# Shaping a minibinder against a flavin reductase like protein

Our target was a flavin reductase like domain-containing protein from Bacillales, possibly a single domain of it.

Target sequence: MQEVAEKFKESMGRLAAGVTVVTTEVDGRPWGTTVSACCSISMDPPLLMVSLFTKNASTEAIKEQQQFGVSILSDEQTGIAKAGAKPGAPKFFEDFVERDSAGKTYIVKNALAHVHCKVDRTVVAGDHTIFIGLVEHVNLGEFKQPLLYFHREFGSFITGTERKETVV

Starting binder, 63 residues: MLTEKEQKIRDLAIEFAEKNDGYDLIEMVSYILENMPYDDDEFEGRDENYLIAKKVYKEYKNR

Here is the predicted structure of the unmutated complex.
């Protein structure tokens, strides 16, 4: 079990991902949790999912409130991503967010996009809780390069380079 | 049931509460962070120590 878990962790680190911040409210204050486990699920209805550690304050808050925001980060926002990822630290996000146009959730300032979700379904899976969110509002920010996470490092998307095929 | 890590977080919160008066929750959480070994490899934005600290904070405010 230990060996499988360690190899699994390494293998997931090799799956490059975009970086998001899941926003909610904890004790009356904006809270932002950095998440790479986010993906689109359905277009009709529009659904996405996020996966959060079950014992997080953010997870309990979202269960209670039945809503959350998702902000997709640009490569200019590594500092914000690190703030929402800092182990053990409270994730108060007042300095990084504003209210969305509907006034329901918090939006990371200058993010690529913001998605407001109502919780459609909650699934406990091992030590994580998956929230499937019904997308109710989308705000597109300025188009920029995305923040990527690969092998425990934050990085940028780079285009225009062709690689030789090595194996088929 | 608390893991070993969670029990250590709780023990630090209790240690702080027993040594101090007139503190707020953020001061307790700051103490935990200063005294808690952390794993630099964790990405996922873990914050479970906040809930554990808050529970201890409430217990000691009611004594």
């Amino acid at each position: 079990m230990q060996e499988v878990a360690e190899k699994f962790k390494e293998s997931m680190g090799r799956l490059a991902a975009g970086v998001t911040v899941v926003t909610t409210e904890v004790d009356g204050r904006p809270w932002g949790t950095t998440v790479s486990a986010c993906c689109s699920i359905s277009m009709d209805p529009p659904l996405l999912m996020v996966s959060l550690f079950t014992k997080n304050a953010s997870t309990e808050a979202i269960k209670e409130q039945q809503q959350f925001g998702v902000s997709i980060l640009s490569d200019e926002q590594t500092g914000i991503a690190k703030a929402g990822a800092k182990p053990g630290a409270p994730k108060f996000f007042e300095d990084f967010v504003e209210r969305d146009s509907a006034g329901k959730t918090y939006i990371v300032k200058n993010a690529l996009a913001h998605v407001h979700c109502k919780v459609d379904r909650t699934v406990v899976a091992g030590d994580h809780t998956i929230f499937i969110g019904l997308v109710e509002h989308v705000n597109l920010g300025e188009f920029k390069q995305p923040l990527l996470y690969f092998h425990r490092e934050f990085g940028s998307f780079i285009t225009g380079t062709e690689r030789k095929e090595t194996v088929v | 049931m608390l893991t070993e890590k969670e029990q250590k977080i709780r023990d630090l919160a209790i240690e702080f509460a027993e040594k101090n008066d007139g503190y707020d929750l953020i001061e307790m959480v700051s103490y935990i962070l200063e005294n808690m070994p952390y794993d630099d490899d964790e990405f996922e934005g873990r914050d479970e120590n906040y809930l554990i600290a808050k529970k201890v904070y409430k217990e000691y405010k009611n004594r």

The site on the target took in the stretch from A85 to F92, a neighboring patch from F53 to E60, and V26, D27 and W31, with K9 also contributing. The binder met it with three helices and the long loop between the second and third.

All structures and binding changes here were computed, and none was confirmed by measurement. Each candidate carried several substitutions in the binder and was compared with the baseline, the best design up to that point.

## 1. E6Y, D39I and E48H

The E6Y, D39I, E48H variant was predicted to engage the target less strongly than the starting design did. Originally, binder E6 formed a salt bridge with target K55, binder E48 lay against target F53 and K55, and binder D39 had no regular partner. The candidate could not be placed reliably, but removing acids beside a lysine plausibly cost electrostatic attraction.

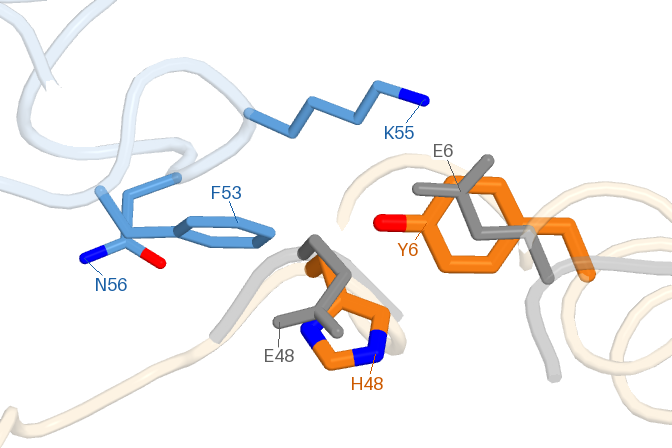
E48H and E6Y near target F53, K55 and N56, with old side chains gray, new ones orange and target residues blue. Here and below, any dashes link polar atoms that lie close in one sampled model; the text goes by what most predictions agree on, which may be fewer bonds.

## 2. E48K and L51F

E48K with L51F was computed to be highly unfavorable for binding. Its position on the target was uncertain, so we could only infer why. The new lysine may have repelled target K55, and phenylalanine may have been too bulky where leucine had rested on target A57 and E60.

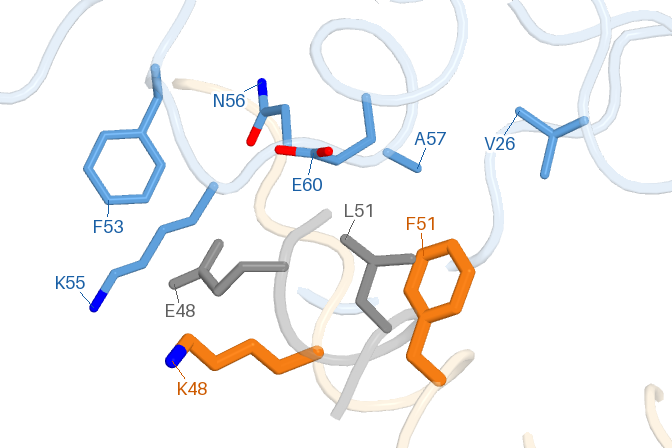
L51F and E48K with target F53, K55, A57 and E60.

## 3. D47A, L51V and K54E

It would seem that D47A, L51V and K54E left predicted affinity far lower. No dependable model of the complex emerged. Binder D47 had hydrogen-bonded to target W31 and the backbone of A57, which an alanine side chain cannot do. Binder K54 had paired with target D27, so a glutamate there probably introduced repulsion.

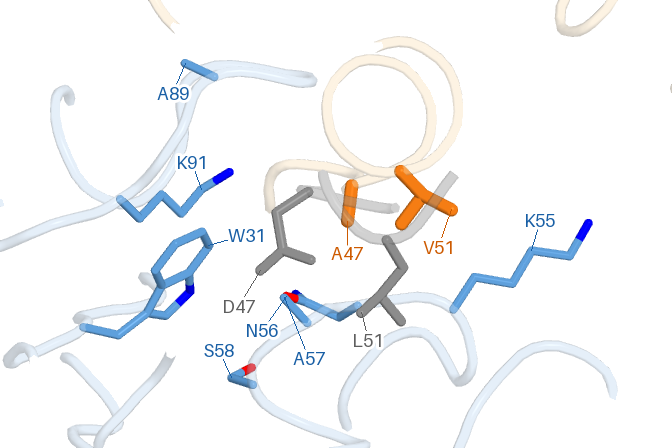
D47A and L51V with target W31, N56 and A57.

## 4. L33Y, Y38W and F43D

The L33Y, Y38W, F43D variant was predicted to bind better, and it became the baseline. Where leucine had touched target G88 and A89, tyrosine also reached K86 and P87. Tryptophan covered target G88 as well as P87. Flat rings suit glycine and proline, which present compact surfaces to lie against, so this may have helped.

Meanwhile, binder position 43 gave up the phenylalanine's contacts with target T34, S36, A85, Y149 and F154, and the aspartate touched only P87. The credit could not be divided among the three.

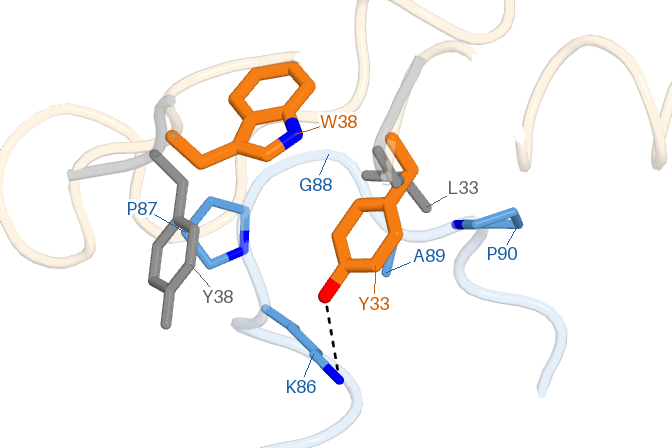
L33Y and Y38W along target K86 to P90.

## 5. W38M, E42V and E44L

In the model, W38M, E42V and E44L likely disfavored complex formation. Methionine kept the tryptophan's partners, and valine settled against target K9. Leucine at binder position 44 touched target T34, A85 and Y149 but lost the glutamate's hydrogen bond to Y149. Perhaps the added nonpolar contact did not repay the loss of polar interactions and negative charge.

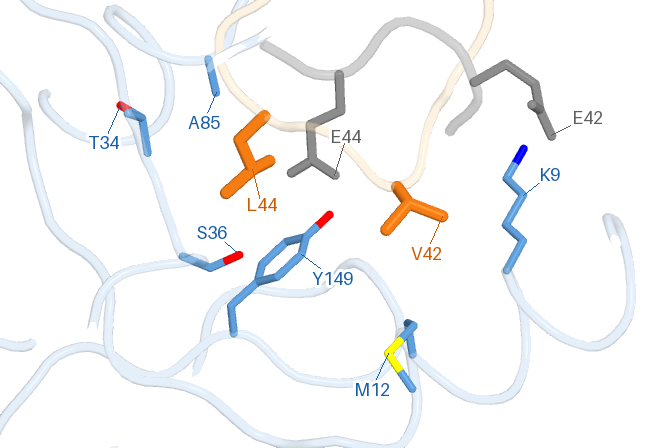
E44L and E42V near target K9, T34, A85 and Y149, with the old binder laid onto the new pose.

## 6. R46G and N49D

The R46G, N49D variant was expected to engage the target more strongly than the baseline did, and both substitutions were carried forward. Glycine gave up the arginine's contact with target F53 but kept the backbone hydrogen bond to G88. At binder position 49, the hydrogen bond moved from the backbone of target G88 to that of A89. Glycine may have eased the loop's fit, and both changes made the binder more negative beside a lysine-rich site.

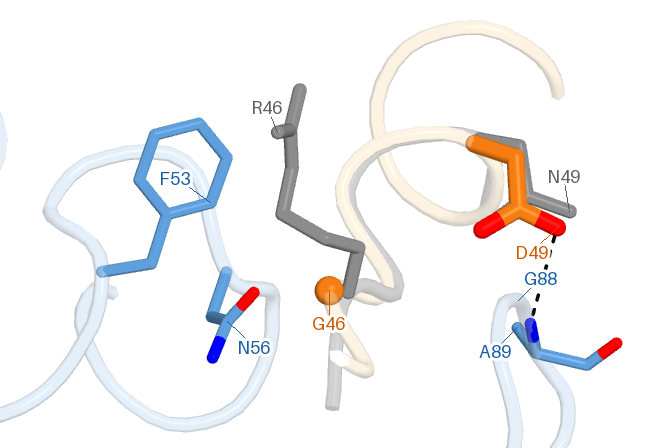
R46G and N49D with target F53, G88 and A89.

## 7. P37D, W38Y and K61Q

Together, P37D, W38Y and K61Q were predicted to be strongly unfavorable for binding. Binder positions 37 and 61 had no lasting target contact before or after, and tyrosine covered target P87 and G88 as tryptophan had. Elsewhere, binder V29, D47 and D49 lost interactions with target A89, suggesting a subtle shift in fit.

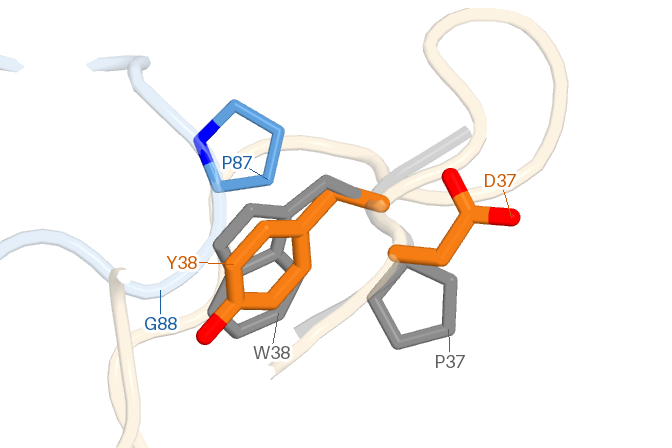
W38Y and P37D with target P87 and G88.

## 8. S30E, W38Y and K61Q

S30E, W38Y and K61Q appeared to leave computed affinity much lower. Neither serine nor glutamate at binder position 30 held a target contact, position 61 remained uninvolved, and tyrosine kept the tryptophan's partners. The same interactions with target A89 disappeared, for no evident reason.

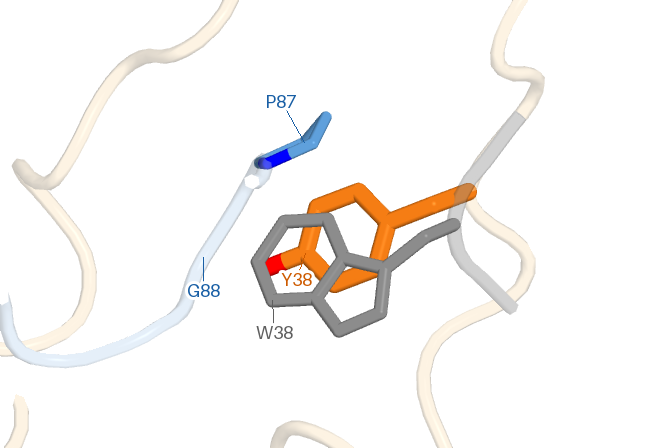
W38Y beside target P87 and G88.

## 9. P37D and W38Y

The P37D, W38Y variant was modelled as binding far worse. Tyrosine again lay on target P87 and G88, and the same A89 interactions were lost, so K61Q was not needed for a decline. Removing the proline may have loosened the binder's loop, although the tyrosine was also a suspect.

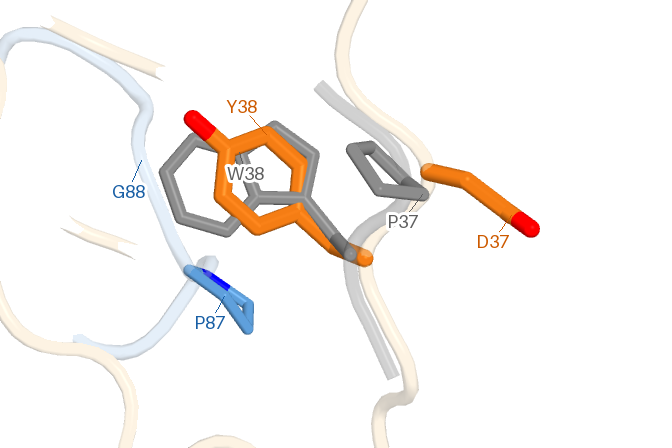
W38Y and P37D shown with target P87 and G88.

## 10. D21E, I32V and W38Y

By prediction, D21E, I32V and W38Y likely favored complex formation, and this candidate became the baseline. Binder positions 21 and 32 had no consistent target contact, and tyrosine retained target P87 and G88. Nearby, binder Y33 regained target G88 and A89, and binder D40 formed a salt bridge with target K86.

Binder V29 and D47 still lost contact with target A89, so those losses could not by themselves explain the preceding declines. W38Y evidently depended on its company, in a way the contacts did not resolve.

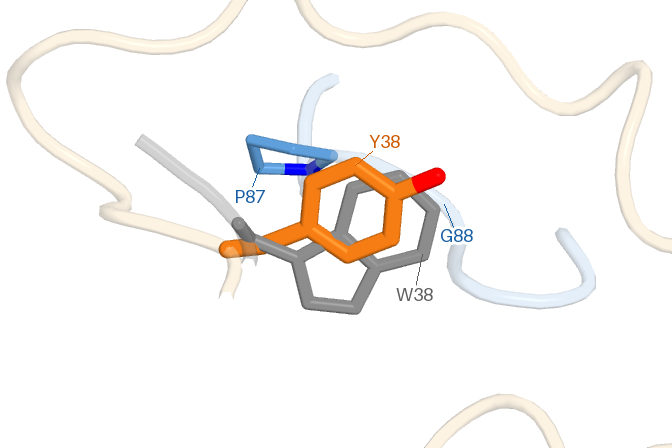
W38Y against target P87 and G88.

## 11. D40N, D47V and L51D

The D40N, D47V, L51D variant was predicted to engage the target far less strongly than the baseline did. Its placement was unreliable. Asparagine lacked the charge to pair with target K86, valine lacked the aspartate's hydrogen-bonding oxygens, and the new acid at position 51 risked repelling target E60.

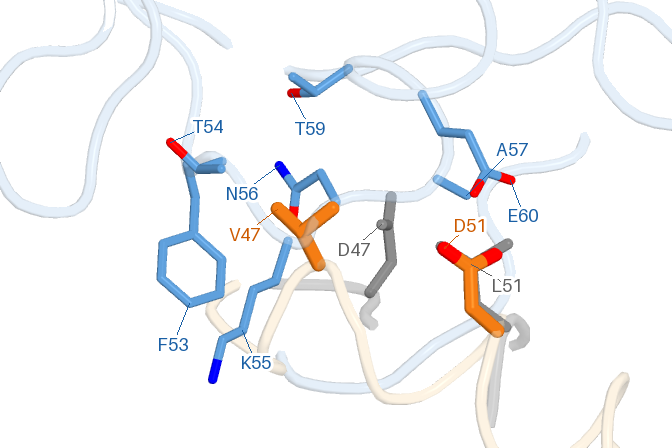
D47V and L51D near target N56, A57 and E60, with the variant laid onto the earlier design's pose.

## 12. G45P, D49Q and Y50N

G45P, D49Q and Y50N were computed to be very unfavorable for binding, and no trustworthy arrangement was found. Binder Y50 had spanned target V26, D27, W31 and F92, a surface asparagine was probably too small to cover. Proline may have distorted the backbone that bonded to target K91, while glutamine removed an acid beside target G88.

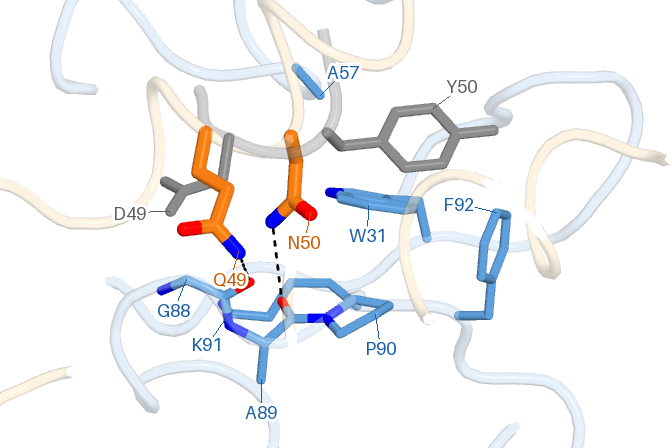
Y50N and D49Q with target W31, G88, A89 and F92.

## 13. E6F, D40N and K54Y

It would seem that E6F, D40N and K54Y left expected affinity far lower. The complex could not be modelled with confidence. Each substitution neutralized the binder's side of a salt bridge, to target K55, K86 and D27 respectively, suggesting that these charge pairs mattered collectively.

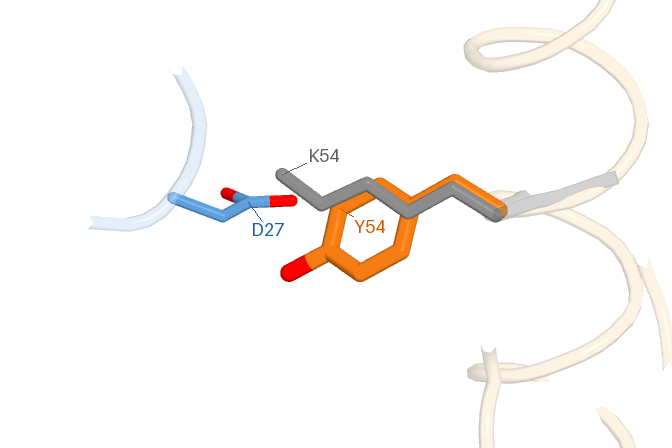
K54Y near target D27, with the variant laid onto the earlier design's pose.

## 14. Y33M, D43F and D49N

The Y33M, D43F, D49N variant was predicted to bind much worse. Methionine touched only target A89, where tyrosine had also covered K86 and G88, and binder D40 lost its salt bridge. Phenylalanine recovered target T34, A85, Y149 and F154, and asparagine bonded to the backbone of target G88. Those gains apparently could not offset losing the ring at position 33 and the acids.

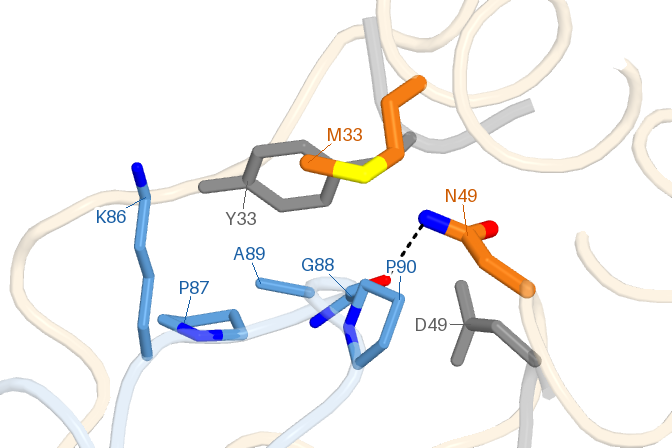
Y33M and D49N along target K86 to P90.

## 15. Y33L, G46R and D49N

Y33L, G46R and D49N, all returns to starting residues, likely disfavored complex formation, by a wide computed margin. Arginine regained target F53, and asparagine bonded to target G88. Leucine, like methionine, fell short of target K86, and binder D40 again lost that partner. Tyrosine may have supported this pairing, although both candidates also carried D49N.

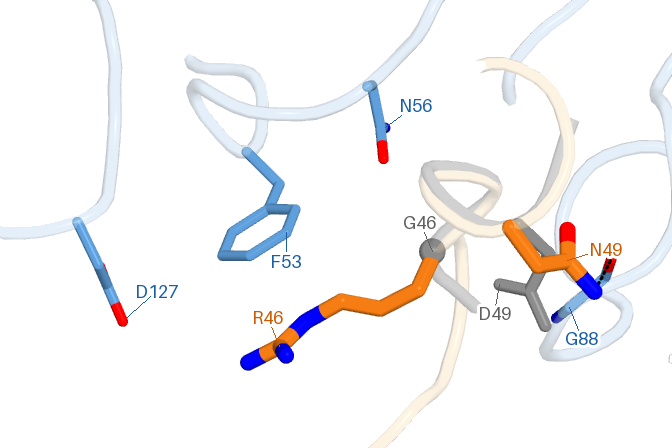
G46R and D49N with target F53, N56 and G88.

## 16. E6Y and Y38F

The E6Y, Y38F variant was expected to engage the target far less strongly than the baseline did, and its position was poorly defined. It removed the acid paired with target K55 and the hydroxyl from the ring on target P87 and G88. That hydroxyl had no identified hydrogen bond to the target, making the lost salt bridge the readier explanation.

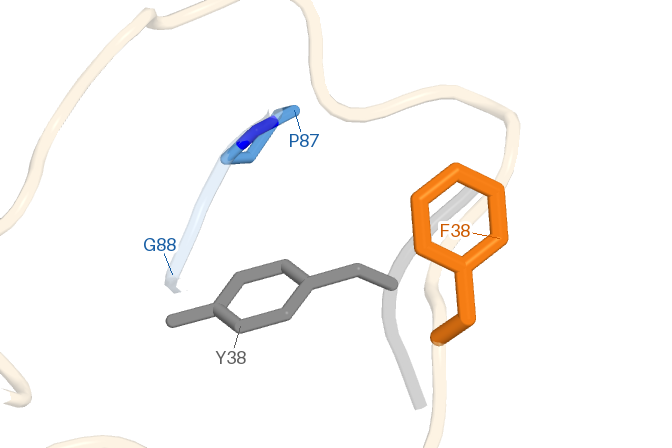
Y38F beside target P87 and G88.

## 17. E6A and G46P

E6A with G46P was predicted to be unfavorable for binding. Alanine lost touch with target K55. Proline leaned on target F53 and K55, but the glycine's backbone bonds to G88 and K91 vanished, and binder D47 let go of target W31. Proline has no amide hydrogen and restricts the backbone, so it probably reshaped the loop.

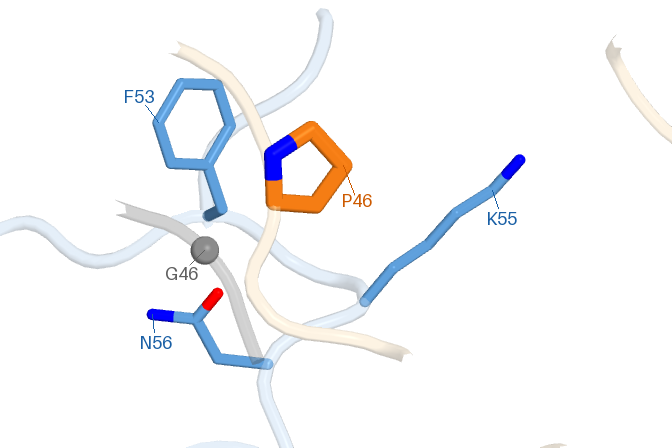
G46P with target F53, K55 and N56.

## 18. E44M, G45Q and Y50W

E44M, G45Q and Y50W appeared to leave modelled affinity much lower, with no reliable placement. Methionine could not replace the glutamate's salt bridge to target K9, and glutamine may have strained the loop near target K91. Tryptophan remained aromatic but lacked the hydroxyl with which tyrosine presumably bonded to target D27.

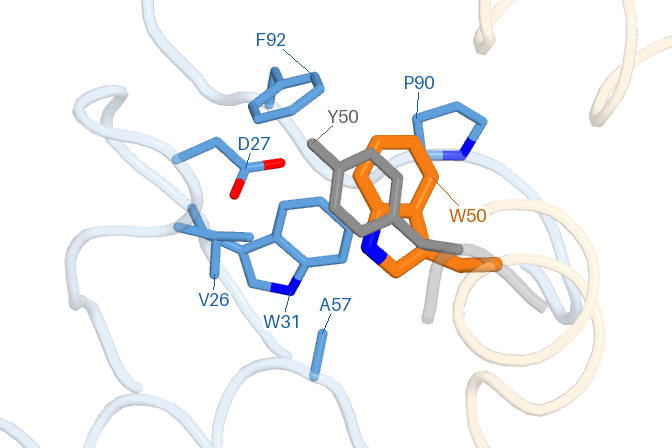
Y50W among target V26, D27, W31 and F92.

## 19. L25W, G45L and E48M

The L25W, G45L, E48M variant was predicted to bind far worse. Tryptophan only grazed target D27, as the old leucine had, and methionine still met target K55 but without a complementary charge. Leucine at binder position 45 merely brushed target F53 and K55, and the backbone bond to K91 was gone. Binder I26 and V29 also lost target F92 and P90, suggesting that the second helix had shifted.

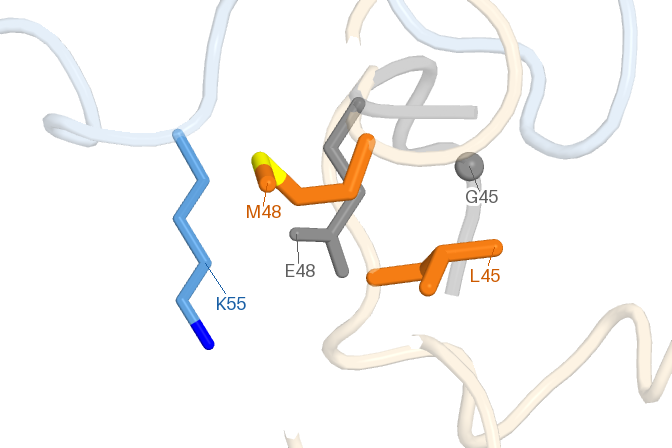
G45L and E48M near target K55, with the old binder laid onto the new pose.

## The overall best design

Candidate 10 was the best, with a confidently modelled interface and far better predicted binding than the start. It carried D21E, I32V, L33Y, F43D, R46G and N49D, with position 38 back at tyrosine.

Final sequence: MLTEKEQKIRDLAIEFAEKNEGYDLIEMVSYVYENMPYDDDEDEGGDEDYLIAKKVYKEYKNR

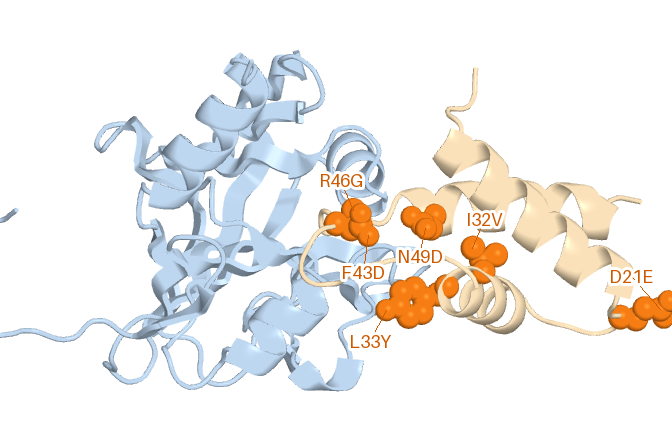
The whole final complex, with the target pale blue, the binder pale orange and side chains that differ from the start as orange spheres.

## What this target wanted from a binder

The predictions favored three features, each inferred from substitutions made in groups. The first was matched charge: binder E6 and E48 by target K55, D40 by K86, E44 by K9, and K54 by D27, with aspartates also at binder positions 43 and 49.

The second was a closely fitting loop. Glycines at binder positions 45 and 46 bonded through their backbones to target K91 and G88, while binder D47 hydrogen-bonded to target W31, N56 and A57.

The third was well-placed rings. Binder Y33 and Y38 covered target K86 to A89, with tryptophan at 38 preferred in some settings, and binder Y50 lay across target V26, D27, W31 and F92. Binder I26, V29 and L51 added nonpolar packing on target F92, P90 and A57.

The predictions argued against removing those charges, replacing D47 or Y50, putting proline or bulky residues at the loop glycines, or trading acids for extra hydrophobic contact.